Designing a nanobody against a bacterial arsenate reductase

Our target is a bacterial arsenate reductase, an enzyme that converts arsenate to arsenite.

Here is its sequence: MTVKKSPKRKRSARARARRVQFLHKPGCTTCTKARDFMERRGYQLQYRDLWKEPLSAAELEKLIGTRDHGEFLNTHSEVYREKKLAENPPTRREAVRMMAKEPGLIRRPLIVAGGRVVLGFDEKGMARLF

And here is the starting nanobody: QVKLEESGGGLVQAGGSLRLSCAASGSTFSIDDMGWFRQAPGKEREFVADIELFLDSTYYADSVKGRFTIYRDNYKNTVYLQMNSLKPEDTAVYYCNAFRGRTGTDYWGQGTQVTVSS

Predicted starting complex, target first:
């Protein structure tokens, strides 16, 4: 490799902190657990409160990518039960539209680094993000 | 594998503006972040600004917030740093950086000199 590396501190192996986008609801128990896990591993979290700054349909399409949109649905949400989404699974377009309108329908936290997305509290996913 | 070419540096009076450009070529498809660092004589290289290429989230060092803006061309692997309200303490060699998250690899440009006279 001919690329010159920048100076590094002893506790950091990279030129910049391991920064990830942390899309969450403040005070959510699962979000708090994931936050603590990530911080113990030296990640720096850029927070986005999904209620203050909702995800647009375009952002949701990028986050889902080629994944199954059903993986992004919060099956414990009141909206999920009320609309009977277990019995009537939405199409991708319908799911994206609903999630853009109702942040509670989105699994949280969403932890994003580049095109890599971790859904909820997933220790393996979080450990392998970098 | 990744080549970074900076341009746009130069000499400018305090209060002036410059725009730096960084064009990336090579195996760029898995680059997560692009950004800028700077190094003044006798000092350590320090972070300036970064743009995350998936959702276009931007990050700035406190010393440049409100004066510098990082952005990119969606159809090119080129990142820009607009530097306004320049101060003599902004004088440094500015290095473009690209980060490949899958391998934890940083790529660096050769640097471009920015000199701000009082």
């Amino acid at each position: 490799m001919t690329v010159k590396k920048s100076p590094k501190r002893k506790r950091s192996a990279r030129a910049r902190a391991r920064r990830v986008q942390f899309l969450h609801k403040p005070g959510c128990t699962t979000c708090t657990k994931a936050r603590d896990f990530m911080e113990r591993r030296g990640y720096q979290l850029q927070y986005r409160d999904l209620w203050k700054e909702p995800l647009s349909a375009a952002e949701l399409e990028k986050l889902i990518g080629t994944r199954d949109h059903g993986e992004f649905l919060n099956t414990h949400s009141e909206v999920y039960r009320e609309k009977k989404l277990a019995e009537n699974p939405p199409t991708r377009r319908e799911a994206v539209r609903m999630m853009a309108k109702e942040p509670g329908l989105i699994r949280r936290p969403l932890i994003v680094a580049g095109g890599r997305v971790v859904l909820g509290f997933d220790e393996k996913g979080m450990a392998r993000l970098f | 594998q990744v080549k970074l070419e900076e341009s746009g540096g130069g000499l400018v009076q305090a209060g002036g503006s410059l725009r730096l450009s960084c064009a990336a070529s090579g195996s760029t498809f898995s680059i997560d972040d692009m950004g800028w660092f700077r190094q003044a004589p006798g000092k350590e290289r320090e972070f300036v600004a970064d743009i995350e290429l998936f959702l276009d989230s931007t990050y700035y060092a406190d010393s440049v917030k409100g004066r510098f803006t990082i952005y990119r061309d969606n159809y090119k692997n080129t990142v820009y740093l607009q530097m306004n309200s320049l101060k003599p303490e902004d004088t440094a060699v500015y290095y473009c950086n690209a980060f490949r998250g899958r391998t934890g690899t940083d790529y660096w440009g050769q640097g471009t000199q920015v000199t701000v006279s009082s």

The site is rich in positive charge. It combines a helical stretch around Arg14 and Arg16, strands carrying Arg19, Gln21, Gln46, Val112 and Arg116, a loop at Gly114 and Gly115, and a helix bearing Lys62 and Leu63. Numbering is sequential along each chain, without an antibody scheme.

All the structures, and the direction of every change in binding, come from computation and have not been confirmed by measurement. At each step, a script mutates the best design so far, which we call the template, and we compare the two.

1. Asp32Arg+Glu52Arg is predicted to reduce affinity sharply. In the template, Asp32 of CDR1 forms a salt bridge with the target's Arg116, while Glu52 of CDR2 only grazes its Gln21 and Gly114. The variant cannot be placed reliably. Turning acids into arginines beside a positive surface probably causes repulsion, though we cannot separate the mutations. We keep the template.

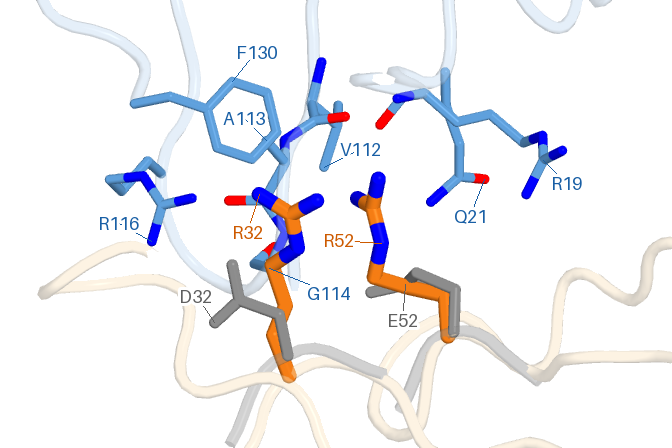
Asp32Arg+Glu52Arg is laid onto the earlier pose near target Arg19, Gln21 and Arg116, with old side chains gray, new ones orange and target residues blue. Throughout, dashed lines are the polar contacts of just the one model drawn; a bond that most other predictions lack is treated as absent in the text.

2. Asp32Arg+Tyr59Ser+Phe99Trp yields a far looser binder in the model. Again we remove the acid facing the target's Arg116. We also lose the CDR2 ring lying against its Arg19 and Gln46, and enlarge a CDR3 residue that just reaches its Arg16. No dependable pose emerges, and any of these could be responsible. The template stands.

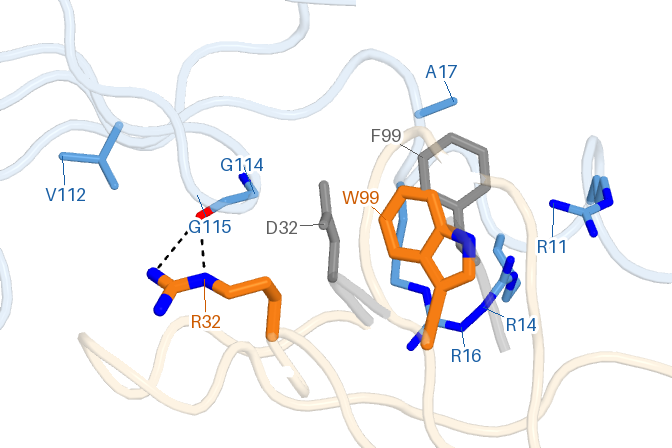
Asp32Arg and Phe99Trp appear with target Arg14, Arg16, Val112 and Gly114.

3. The Gly35Asn+Ser57Glu+Asp106His variant is predicted to perform much worse than the template. Ser57 in CDR2 normally hydrogen-bonds to the target's Gln21. Gly35 in CDR1 skims its Arg16, and Asp106 in CDR3 its Arg14 and Ala15. Crowding or the lost hydrogen bond might matter, but with no credible pose we cannot tell. We discard it.

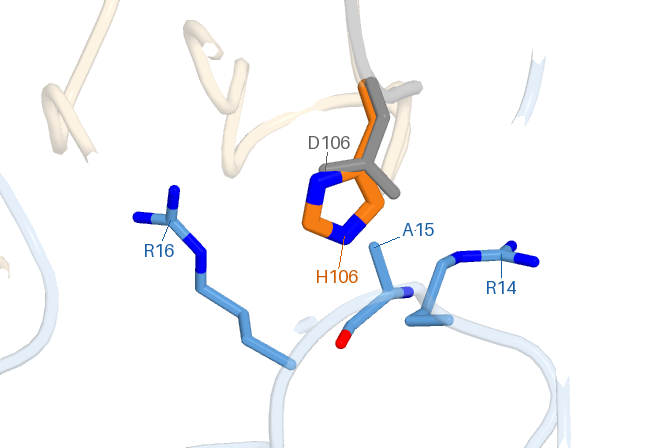
Asp106His is laid onto the earlier pose beside target Arg14, Ala15 and Arg16.

4. In the Phe54Gln variant, modelled recognition of the target is far poorer. This CDR2 phenylalanine nestles among the target's Lys62, Leu63, Val112, Gly114 and Gly115, and its backbone hydrogen-bonds to Lys62. With glutamine, the complex becomes uncertain. A flexible, polar amide is presumably a poor substitute for a flat, nonpolar ring here, so Phe54 stays.

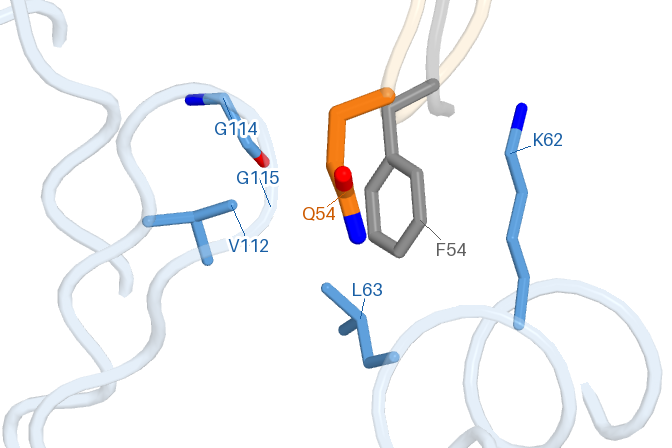
Phe54Gln is shown with target Lys62, Leu63, Val112, Gly114 and Gly115.

5. The Thr105Ser variant shows essentially unchanged predicted binding. Neither residue makes lasting contact from this CDR3 position. Elsewhere, the binder's Arg102 approaches the target's similarly charged Arg116, while Phe37 loses its packing on target Arg16 and Ser57 its bond to target Gln21. These shifts have little net effect, and we retain the template.

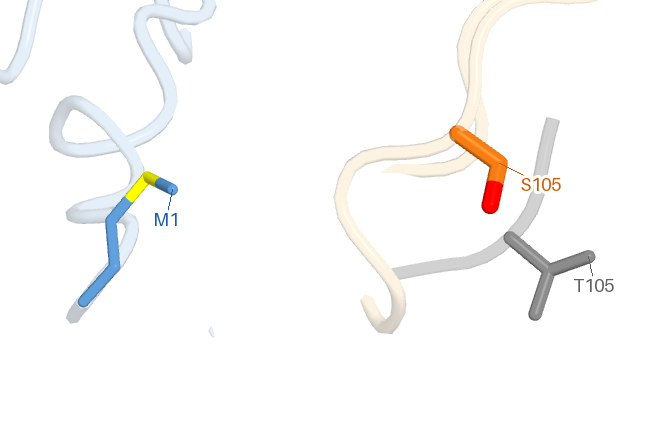
Thr105Ser is drawn with target Met1.

6. Consider Phe54Glu, which is expected to worsen binding greatly. The packing around the target's Leu63 and Val112 gives way to an unresolved pose. An acid might seem a natural partner for the target's Lys62, but burying a carboxylate in this largely nonpolar patch probably costs too much. We leave it behind.

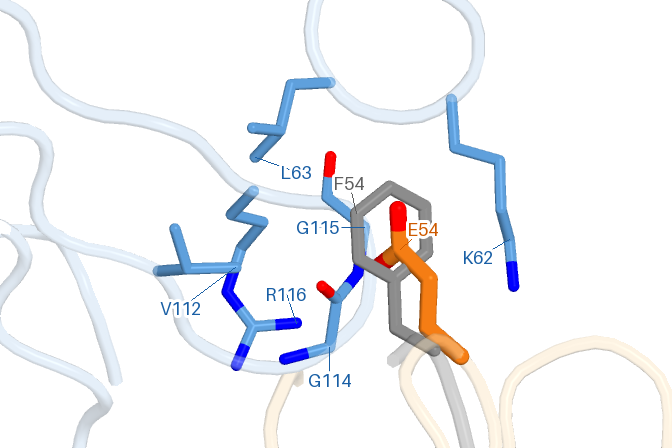
Phe54Glu is laid onto the earlier pose among target Lys62, Leu63, Val112 and Arg116.

7. Asp33Ser+Gly104Leu is predicted to enhance affinity greatly. In CDR1, position 33 trades a salt bridge with the target's Arg16 for a hydrogen bond. In CDR3, Gly104 offered a backbone hydrogen bond to the target's Arg14, whereas leucine rests against its Arg18 and Phe130. The added nonpolar contact may outweigh the lost bridge and a close approach of binder Arg102 to target Arg116, but neither mutation is tested alone. This becomes our template.

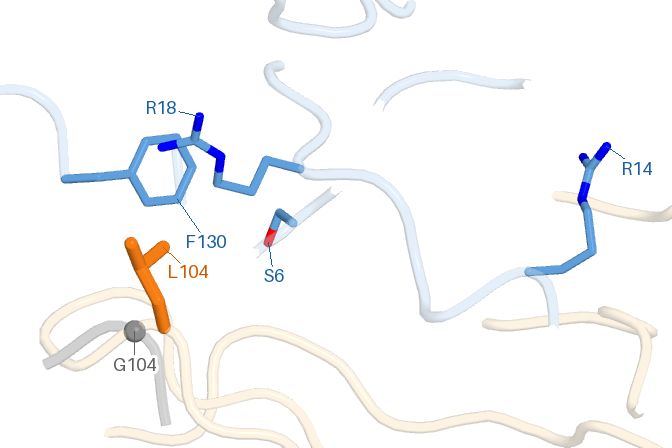
Gly104Leu is shown with target Arg14, Arg18 and Phe130.

8. Phe99Leu+Gly101Phe+Asp106Glu yields a tighter binder in the model. All these CDR3 positions previously made only glancing contact. Now Leu99 leans on the target's Ala13 and Arg16, Phe101 covers its Ala17 and Gly114, and the longer Glu106 meets Ala13 and forms a salt bridge with Arg16.

The pose shifts too. The binder's Glu44 and Glu52 gain salt bridges to target Lys8 and Arg19, respectively, although its Arg45 nears target Arg9. Asp32 loses its bridge, and Leu104 leaves its earlier partners. The benefit seems to lie in the overall fit, and we carry all three mutations forward.

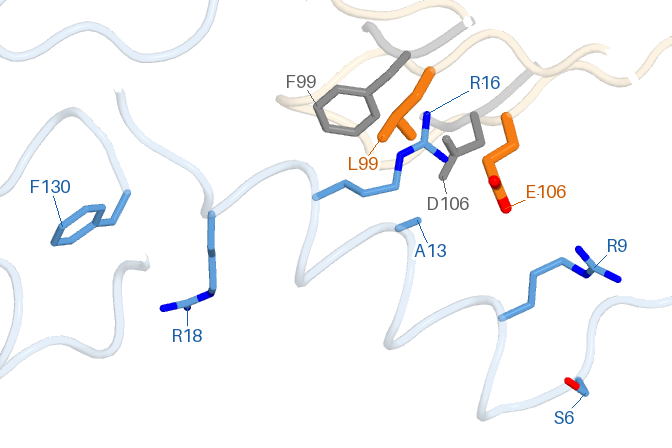
Asp106Glu and Phe99Leu appear with target Arg9, Ala13 and Arg16.

9. The Asp50Tyr+Phe54His+Arg102Trp variant is computed to perform far worse than the template, and has no trustworthy pose. Replacing Arg102 removes a positive charge near the target's Arg116. But we also sacrifice the salt bridges from Asp50 in CDR2 to its Arg16 and Arg19, and put a more polar ring at position 54. Those costs plausibly dominate, and the template stays.

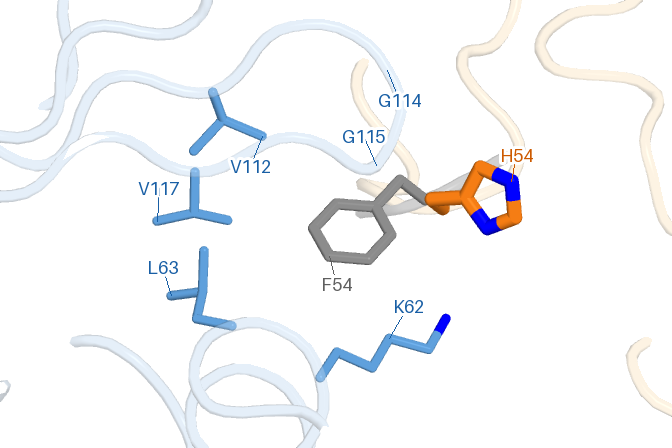
Phe54His is laid onto the earlier pose near target Lys62, Leu63, Val112 and Val117.

10. In the Glu52Gln variant, predicted recognition improves. The salt bridge to the target's Arg19 becomes a hydrogen bond to that residue's backbone. Nearby, the binder's Ser57 takes over from Tyr59 in bonding to target Gln21, and the backbone of Thr58 bonds to target Gln46. An amide can donate hydrogen bonds where a carboxylate cannot, which may help CDR2 settle against these strands. We adopt it as the template.

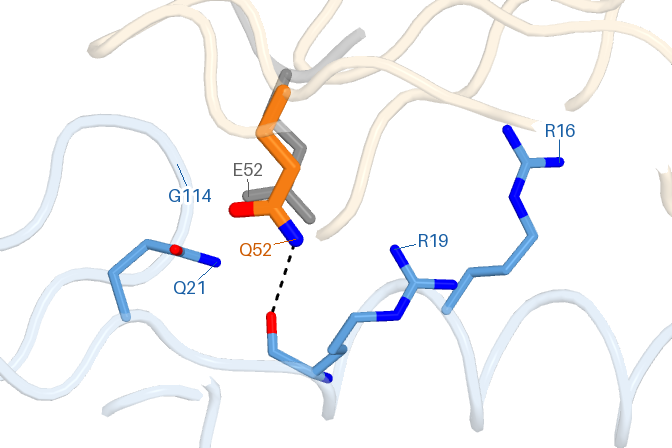
Glu52Gln is shown with target Arg16, Arg19, Gln21 and Gly114.

11. The Ser57Pro+Tyr59Trp variant shows poorer predicted binding. Proline still touches the target's Gln21 but loses the hydrogen bond. Tryptophan spreads over its Arg19, Gln44 and Gln46 but gives up tyrosine's bond to Gln44. The backbone bond from binder Phe54 to target Lys62 also disappears. Extra packing apparently cannot repay these polar losses, so we keep the template.

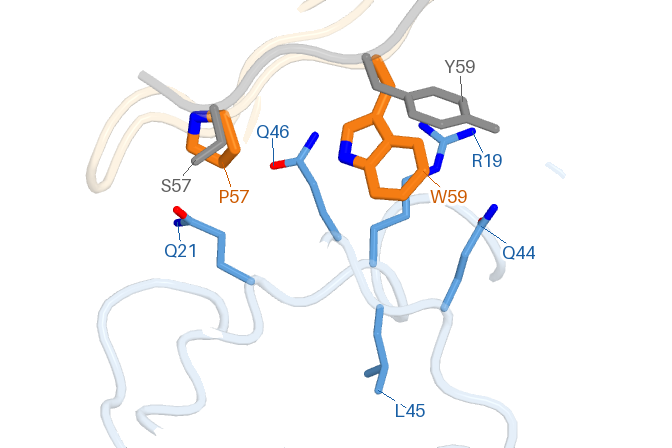
Tyr59Trp and Ser57Pro appear with target Arg19, Gln21, Gln44 and Gln46.

12. Consider Leu53Ile+Glu106Pro, which is expected to weaken binding severely. Leu53 in CDR2 hardly reaches the target's Lys62, while Glu106 contacts its Ala13 and pairs with Arg16. No convincing complex is found. Proline removes the charge and constrains the backbone, making it the likelier cause, though the pair leaves that open. We set it aside.

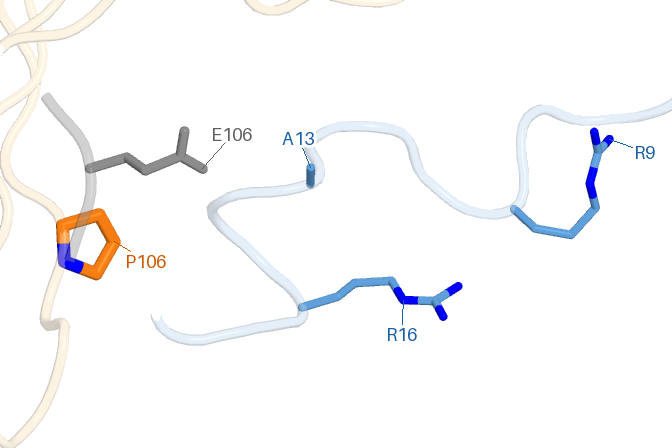
Glu106Pro is drawn with target Arg9, Ala13 and Arg16.

13. Ser33Ala is predicted to roughly preserve affinity. Without the hydroxyl, the hydrogen bond to the target's Arg16 fades to a faint contact, while the binder's framework Phe47 gains packing on that arginine. The bond seems dispensable, perhaps because Arg16 has other partners. With no clear gain, we retain serine.

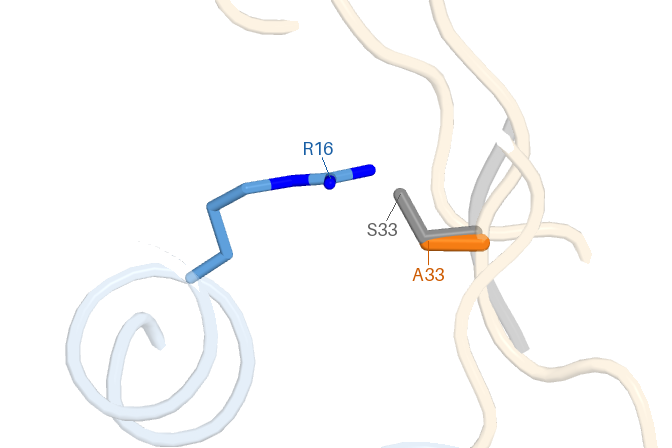
Ser33Ala is shown beside target Arg16.

14. Ser30Thr+Ser33Ala+Phe54Leu yields a looser binder in the model. Position 30 in CDR1 stays clear of the target, and Ser33Ala alone changed little, so suspicion falls on Leu54. It still touches the target's Lys62 and Gly115, but loses Leu63, Val112, Gly114, Val117 and the backbone bond. The binder's Ser57 and Tyr59 lose hydrogen bonds too, though its Asp32 gains one. Being nonpolar is apparently not enough at position 54, and the template stands.

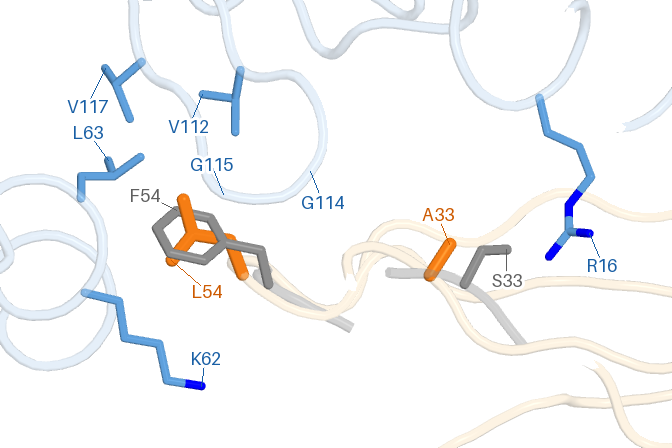
Phe54Leu and Ser33Ala appear with target Arg16, Lys62, Leu63 and Val112.

15. The Phe54Ser+Thr103Phe variant is predicted to perform much worse than the template, with its placement left uncertain. Thr103 in CDR3 had no persistent target contact, while serine is too small to cover the patch that Phe54 occupies. Losing that ring is the likely cause, although the new phenylalanine could contribute. We do not keep it.

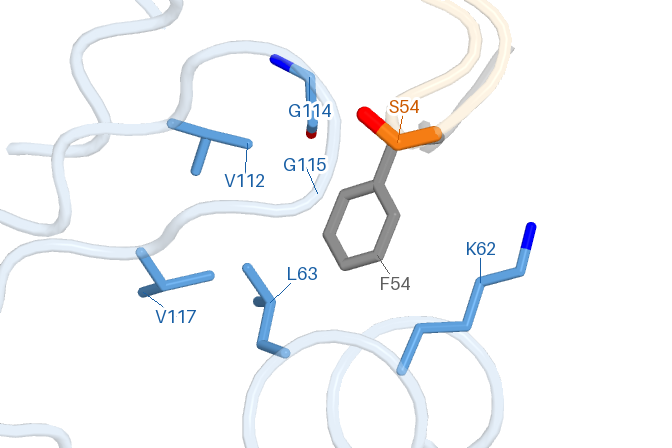
Phe54Ser is laid onto the earlier pose near target Lys62, Leu63, Val112 and Val117.

16. In the Phe54Tyr variant, computed recognition is far poorer. We add just a hydroxyl to the ring lying against the target's Leu63, Val112 and Val117, yet the model can no longer position the binder reliably. The patch may have neither room nor a hydrogen-bond partner for that group. Phenylalanine stays.

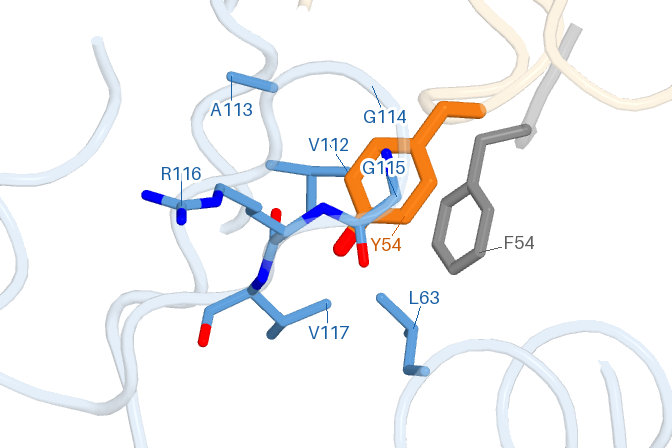
Phe54Tyr is laid onto the earlier pose among target Leu63, Val112, Gly114 and Val117.

Our best design is therefore the template from step 10, carrying Asp33Ser+Glu52Gln+Phe99Leu+Gly101Phe+Gly104Leu+Asp106Glu. It is predicted to bind far better than the starting nanobody, and its interface is modelled with confidence.

Here is its sequence: QVKLEESGGGLVQAGGSLRLSCAASGSTFSIDSMGWFRQAPGKEREFVADIQLFLDSTYYADSVKGRFTIYRDNYKNTVYLQMNSLKPEDTAVYYCNALRFRTLTEYWGQGTQVTVSS

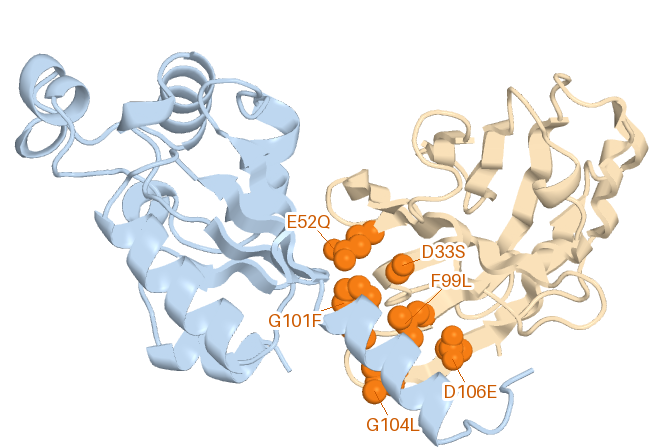
The final complex shows the target in pale blue, the binder in pale orange and the side chains that differ from the start as orange spheres.

So what does this target want? The predictions most clearly favor phenylalanine at binder position 54, filling the patch around the target's Leu63, Val112 and Val117. Every replacement, alone or in combination, fares worse.

Around the target's Arg16, the favored design places the acids Asp50 and Glu106, a hydrogen bond from Asn97 and a small residue at position 33. Asp50 also pairs with target Arg19, and framework Glu44 with target Lys8. Nonpolar Leu99, Phe101 and Leu104 in CDR3 cover the target's Ala13-to-Ala17 stretch, although their individual contributions are unresolved. Along the target's strands, the predictions favor neutral hydrogen-bonding groups: Gln52 for the Arg19 backbone, Ser57 for Gln21 and Tyr59 for Gln44.

They argue against altering Phe54 and, more tentatively, against adding arginines facing this positive surface, removing the acids at positions 50 and 106, or trading CDR2 hydrogen bonds for bulk. Even on this basic site, the models favor an acid only where it fits, and at position 52 they prefer the amide.